Q: What surface does this nanobody cover on its target, Topoisomerase I damage affected protein 2 from Triparma?

A: It covers one face of a helix, a strand and nearby loops, a patch rich in glutamates. The structures and binding effects discussed here are all computed, not measured.

Q: Here is the target: MPPSSSAPDNSSCYNFPALIDFAESVIQDSIVNTLEGKEYDDKRVSTQTNSINSDISKQLSASCPNFKYLVSTLIVKTSEDKPANIVQSVGGTWTEGCDGVVDLTWESESMSCVVTVIGVLQ

And here is the starting nanobody, numbered sequentially along its chain: QVQLVESGGGLVQAGGSLRLSCAASGRTSTIHPTGWFRQAPGKEREFVAAINKIGDSTYYADSVKGRFTISRDNAKNTVYLQMNSLKPEDTAVYYCAASNLSGSSVSRERFYNYWGQGTQVTVSS

Backbone model:
Amino acid sequence: MPPSSSAPDNSSCYNFPALIDFAESVIQDSIVNTLEGKEYDDKRVSTQTNSINSDISKQLSASCPNFKYLVSTLIVKTSEDKPANIVQSVGGTWTEGCDGVVDLTWESESMSCVVTVIGVLQ
Amino acid sequence: QVQLVESGGGLVQAGGSLRLSCAASGRTSTIHPTGWFRQAPGKEREFVAAINKIGDSTYYADSVKGRFTISRDNAKNTVYLQMNSLKPEDTAVYYCAASNLSGSSVSRERFYNYWGQGTQVTVSS
């Protein structure tokens, strides 16, 4: 199985905005591997969110260790009649052009998953 | 389940215009971006354009910028691709695709998990 994206080059490992496509691929793979085909379940979501956070931080740190990564995973129960009405924003003081943020929202018939990754160059 | 059906393909002379439609049915509430890809004979399928769920963010391949316009009518669950100033190089089967993801990697095929069967566009010189 080829990786969904190549490891980033040296310049993108010092520039989080240049890492976004790779990071989204890592996020997508983690969400799909953890949630695809499953229905929302109150008993599983804590483990599922922890697994997604760990998987993403491990993969990103292995490929680009020059950043500190903060990973947040939100799972919200939804249905056809009750779609997610989530507004999330991320803010802070950081170095433009070096640090950054990426998020990805995934939807299924029973839940919505929002993953946010913040990268801070160390 | 989501089903996507393309229409509006056909034969047109170079410099002409066509409008493609992609109608979605089924559980469309989980669909975020909808996009168009195309595949010419002997080539890999390539990204053409995409539009987000609300319709306020659009994305285009460099080869079609300024000539193609993507839009959507959410009341009809339909996405449109207006293709102007067509060239023989635009000849391809055009596929509509949709994703249950919202993010910035809309040009990648693996981002999309629902696909139509395609509609042929042929541009004669």

The first candidate is S105A, in CDR3. What does the serine do?

A: It hydrogen-bonds to E24 on the target helix through both backbone and side chain. The alanine version is predicted to bind far more weakly, with no reliable placement on the target. Only a hydroxyl is removed, so its bond to the glutamate probably helps anchor the loop.

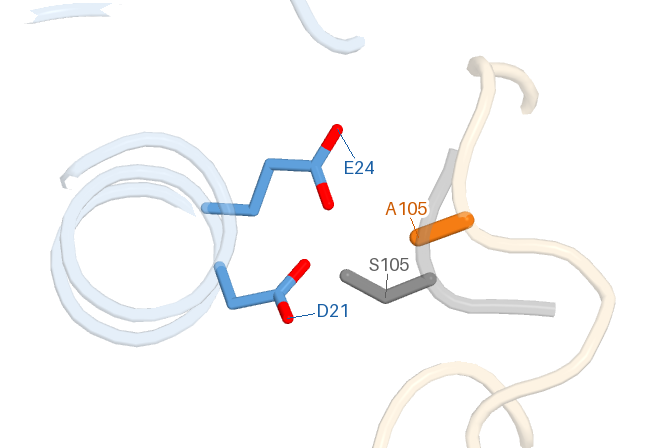
S105A near target D21 and E24, with the old side chain gray, the new one orange and target residues blue. Each close-up shows one of several predicted models, with close polar atoms joined by dashes; the discussion ignores those that don't recur across predictions.

Q: What about L101N+S104P, also in CDR3?

A: Binder L101 rests against target Q28, L104 and W106, while binder S104 bonds to E24 through backbone and side chain. Predicted affinity decreases sharply, and the docking becomes uncertain. Asparagine suits a largely hydrophobic patch poorly, and proline has neither a backbone NH nor a hydroxyl to donate. Either could be responsible.

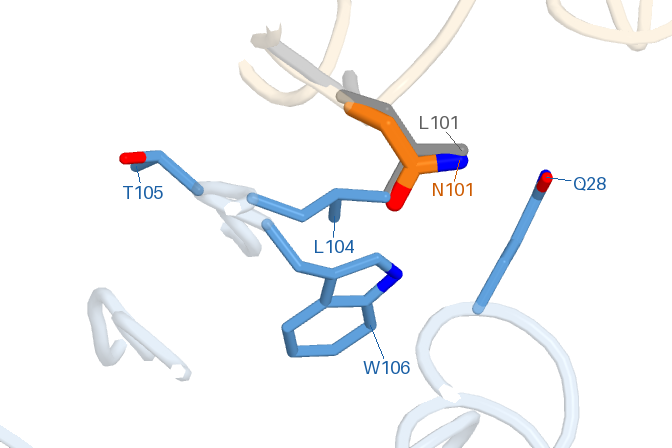
L101N beside target Q28, L104, T105 and W106.

Q: And N100Y+L101H?

A: Binder N100 lies against target E107 and bonds to its backbone, next to the leucine's hydrophobic contact. This pair is computed to be highly unfavorable, leaving no trustworthy binding mode. Two rings may crowd the loop where it meets the strand, though their effects cannot be separated.

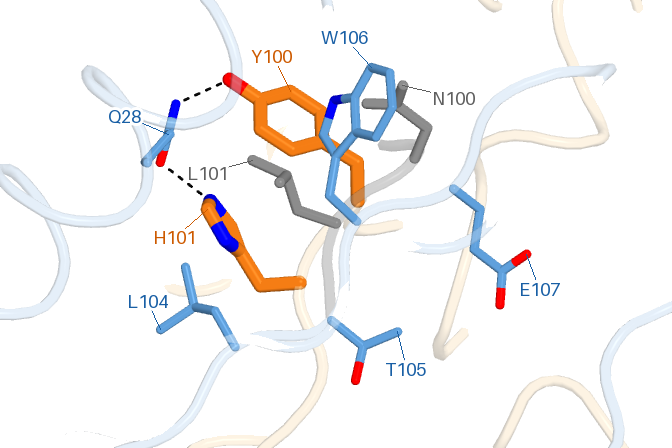
N100Y+L101H with target Q28, L104, W106 and E107.

Q: How does G103H+R108T fare?

A: Binder G103 only grazes target E24, D103 and L104, and binder R108 hydrogen-bonds to target S25 and the backbone of S4. The candidate is expected to be a weaker binder. The histidine merely brushes E24, the threonine makes no lasting contact, and the nanobody shifts, losing the bond from its R110 backbone to target Q28. Lost reach at 108 or added bulk at 103 could explain it.

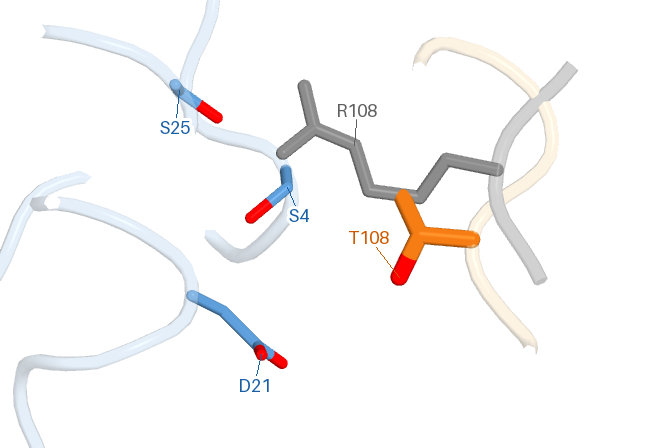
R108T near target S4, D21 and S25.

Q: What happens with R27I+S104Y?

A: R27, in CDR1, lies against target E80 and E109 and forms a salt bridge with the latter. Binder S104 is one of the serines holding E24. Predicted affinity decreases, and no clear docking emerges. Plausibly the acidic loops miss the positive charge, the tyrosine is too large, or both.

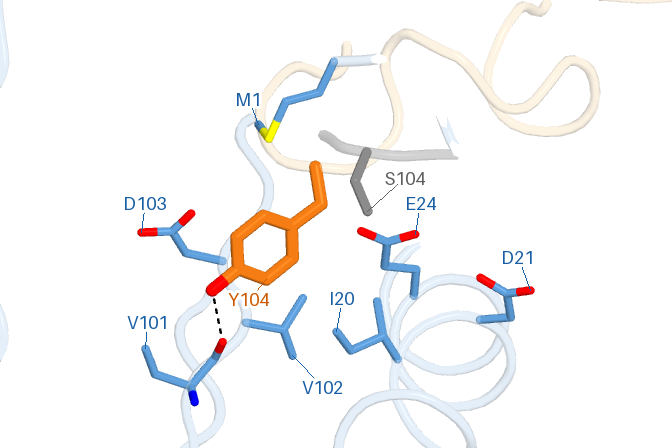
S104Y with target residues including I20, D21, E24 and D103.

Q: And S102Y alone?

A: Binder S102, in CDR3, pairs backbone to backbone with target T105. The edit is computed to be unfavorable, and the nanobody's position is left in doubt. Tyrosine has the same backbone groups, so its bulk probably keeps the chains from pairing closely.

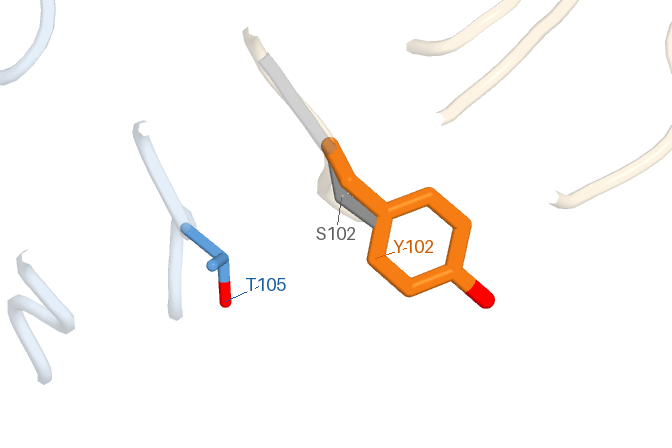
S102Y next to target T105.

Q: What does R27K do?

A: It replaces the arginine lying on target E80 and E109 with another positive residue. This candidate is predicted to bind more weakly, without a dependable placement. Charge alone seems insufficient: arginine's broad, flat tip may engage these loops in ways lysine cannot.

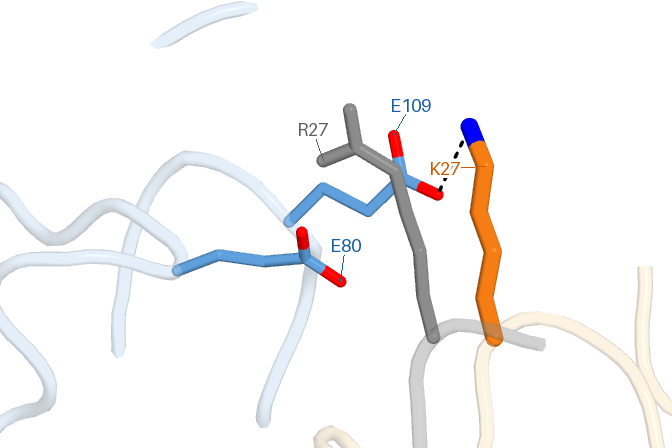
R27K beside target E80 and E109.

Q: How about H32Y, in CDR1?

A: The histidine leans on target E107 and hydrogen-bonds to it. Predicted affinity increases, and this becomes the working design. In this model the tyrosine has no persistent target contact. Binder K53 gains a salt bridge with E107, while binder T30 loses touch with E107 and R27 with E109. These contacts do not clearly explain the gain.

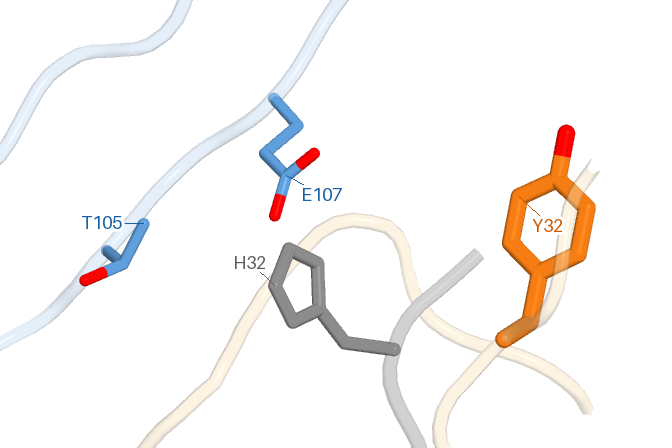
H32Y near target T105 and E107.

Q: Building on that, what about Y32L+S57P?

A: Neither binder Y32 nor S57, in CDR2, holds a consistent target contact here. The result is expected to be a much weaker binder, with no convincing docking. Lost contacts cannot account for that. Proline may distort CDR2, or position 32 may need a polar ring.

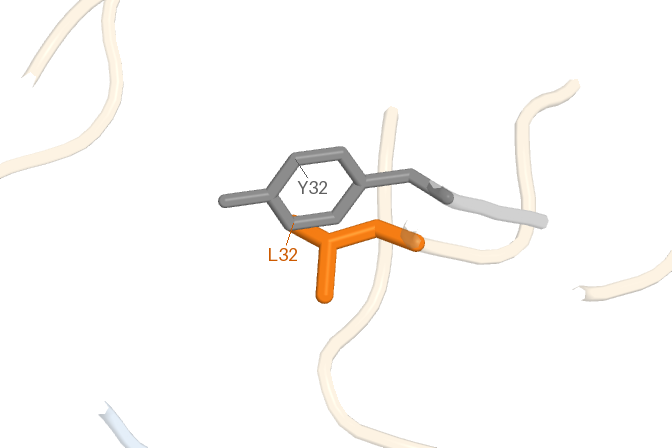
Y32L, with no target residue close enough to be drawn.

Q: What comes of S104H+R110I?

A: Binder S104 bonds twice to target E24. R110, in CDR3, touches target S4, forms a salt bridge with target D29 and bonds to Q28 through its backbone. Predicted affinity decreases steeply. Both backbone bonds and the S4 contact survive, and binder R27 touches E109 again, but the side-chain bond to E24 and the D29 bridge vanish. The missing hydroxyl is a plausible cause, although isoleucine could contribute.

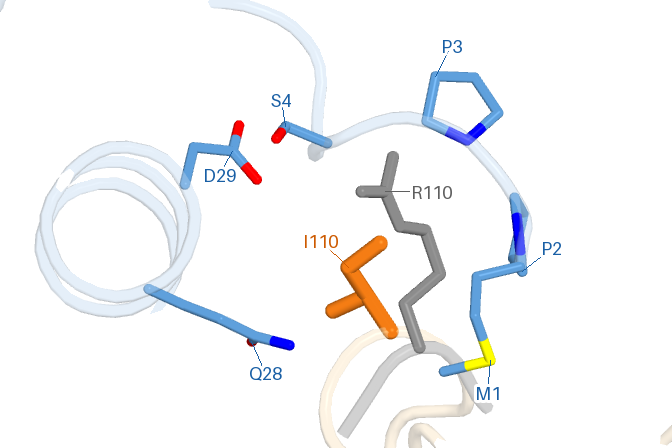
R110I with target residues including S4, Q28 and D29.

Q: And S104T+N113K?

A: The same serine holds target E24, while N113, further along CDR3, has no regular partner. The pair is computed to be favorable and enters the working design. Threonine keeps both bonds to E24, and K113 forms a salt bridge with target E36. Binder R27 gains contacts with target S79 and E80, while binder K53 loses its bridge to E107 and S105 a bond to target D21. Keeping the hydroxyl while adding a charge pair may be the advantage, but neither edit is tested alone.

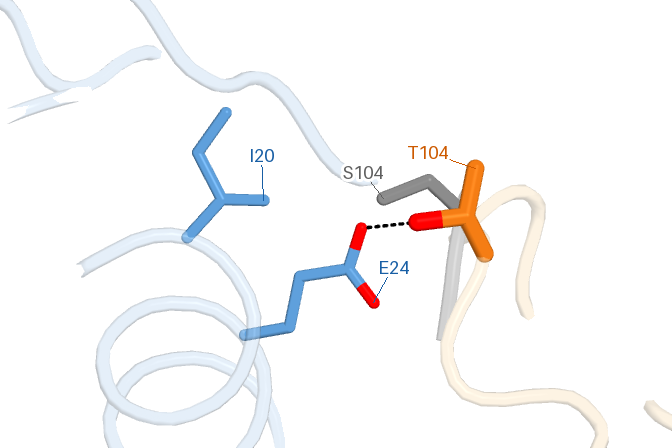
S104T beside target I20 and E24.

Q: What about T30I+Y32H, which restores the histidine?

A: Binder T30 rests on target E107. In the current model, Y32 lies against target T105 and E107 and hydrogen-bonds to the latter. Predicted affinity is essentially unchanged, so the working design stays. Isoleucine touches target E107 and S108, histidine keeps the E107 bond, and binder R110 gains one to target S25. Either ring seems able to serve here, though the two edits may offset each other.

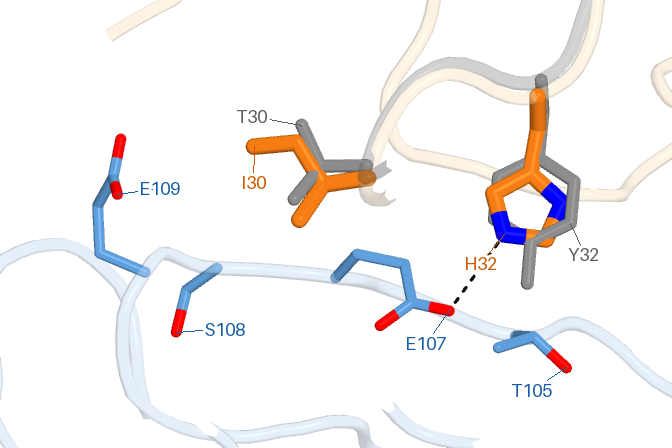
T30I+Y32H with target T105, E107, S108 and E109.

Q: How does S29D+R110G turn out?

A: Binder S29, in CDR1, makes no sustained contact, while R110 has its backbone bond to target Q28 and its bridge to target D29. This candidate is predicted to bind more tightly and becomes the working design. The new aspartate only skims target P83. Glycine gives up the bridge but keeps the Q28 bond, binder R108 gains its own bond to Q28, and R27 leaves target S79. The bridge looks dispensable, but the source of the gain is unclear.

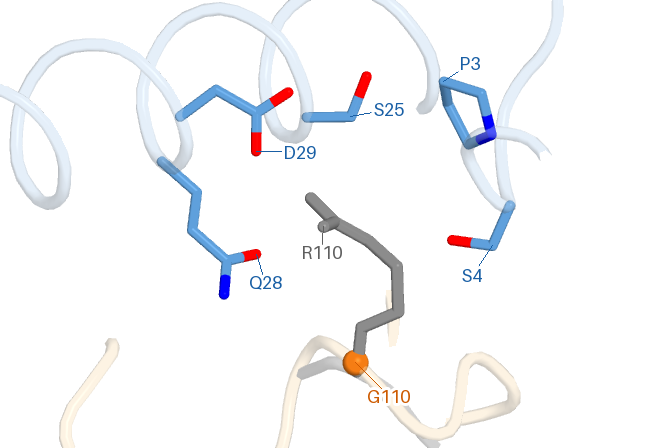
R110G near target S4, S25, Q28 and D29.

Q: And D29Y+T30V on the binder?

A: That aspartate hardly reaches target P83, and the threonine rests on target E107. The pair is computed to be unfavorable. Yet tyrosine spreads over target S79, E80 and P83 and bonds to the E80 backbone, while valine keeps the E107 contact. The added contacts do not explain the loss. Perhaps the original polar residues support the shape of CDR1.

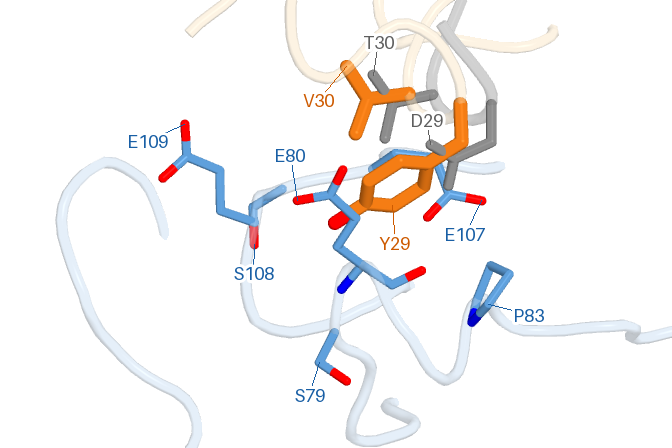
D29Y+T30V with target S79, E80, P83 and E107.

Q: What if G110R puts the arginine back?

A: The glycine bonds to target Q28 through its backbone only. The edit is computed to be about neutral, and the working design keeps glycine. Arginine retains that bond and restores the bridge to target D29, which apparently adds little. This suggests that the earlier gain came mainly from S29D, and that S104H may have been the costlier edit in S104H+R110I.

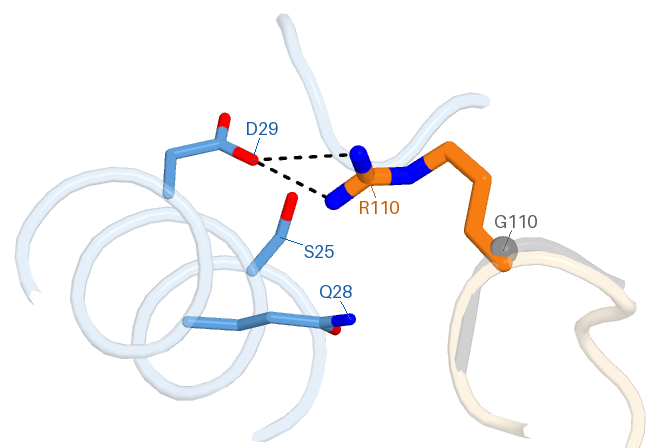
G110R beside target S25, Q28 and D29.

Q: And S102Y+G110R?

A: Binder S102 sits snugly against target T105 and bonds to its backbone, and G110 holds target Q28. This candidate is predicted to bind far more weakly, and its placement is unresolved. Since G110R alone changes little, the tyrosine is the likely cause, in line with S102Y on its own.

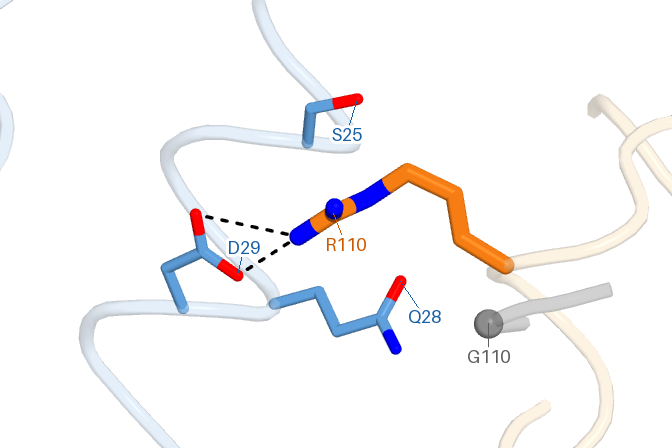
G110R, from S102Y+G110R, near target S25, Q28 and D29.

Q: Which design is best overall?

A: The one carrying S29D+H32Y+S104T+R110G+N113K. It is expected to be a much stronger binder than the start, and its interface is modelled with confidence. Its sequence is: QVQLVESGGGLVQAGGSLRLSCAASGRTDTIYPTGWFRQAPGKEREFVAAINKIGDSTYYADSVKGRFTISRDNAKNTVYLQMNSLKPEDTAVYYCAASNLSGTSVSREGFYKYWGQGTQVTVSS

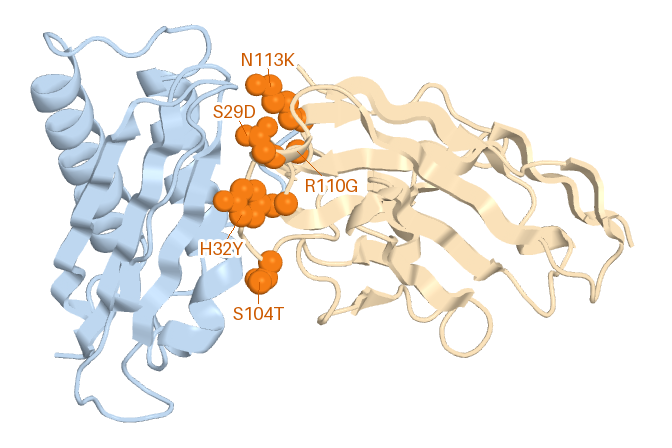
The whole final complex, with the target pale blue, the binder pale orange and side chains that differ from the start as orange spheres.

Q: So what does this target want from a binder?

A: The predictions favor a CDR3 that fits closely along the strand and helix. Binder N100 and a small S102 pair with the backbone of target E107 and T105, and a hydrophobic L101 covers target Q28, L104 and W106. Small hydroxyl side chains at binder 104 and 105 hold target E24, with the clearest evidence at 105.

Around that core, they favor long positive side chains: binder R27 toward target E80 and E109, R108 toward S4 and Q28, and probably K113 toward E36. Binder 32 takes a hydrogen-bonding ring, tyrosine or histidine, near target E107. Aspartate appears helpful at binder 29 for reasons the contacts leave open, while 110 contributes mainly its backbone and accepts glycine or arginine.

The things to avoid are tyrosine at binder 102, loss of the hydroxyl at 105 and lysine at 27. Rings at 100, 103 or 104, polar residues at 101, and prolines at 57 or 104 also look risky, though each appears only in paired edits. An extra contact or salt bridge does not by itself mean higher predicted affinity.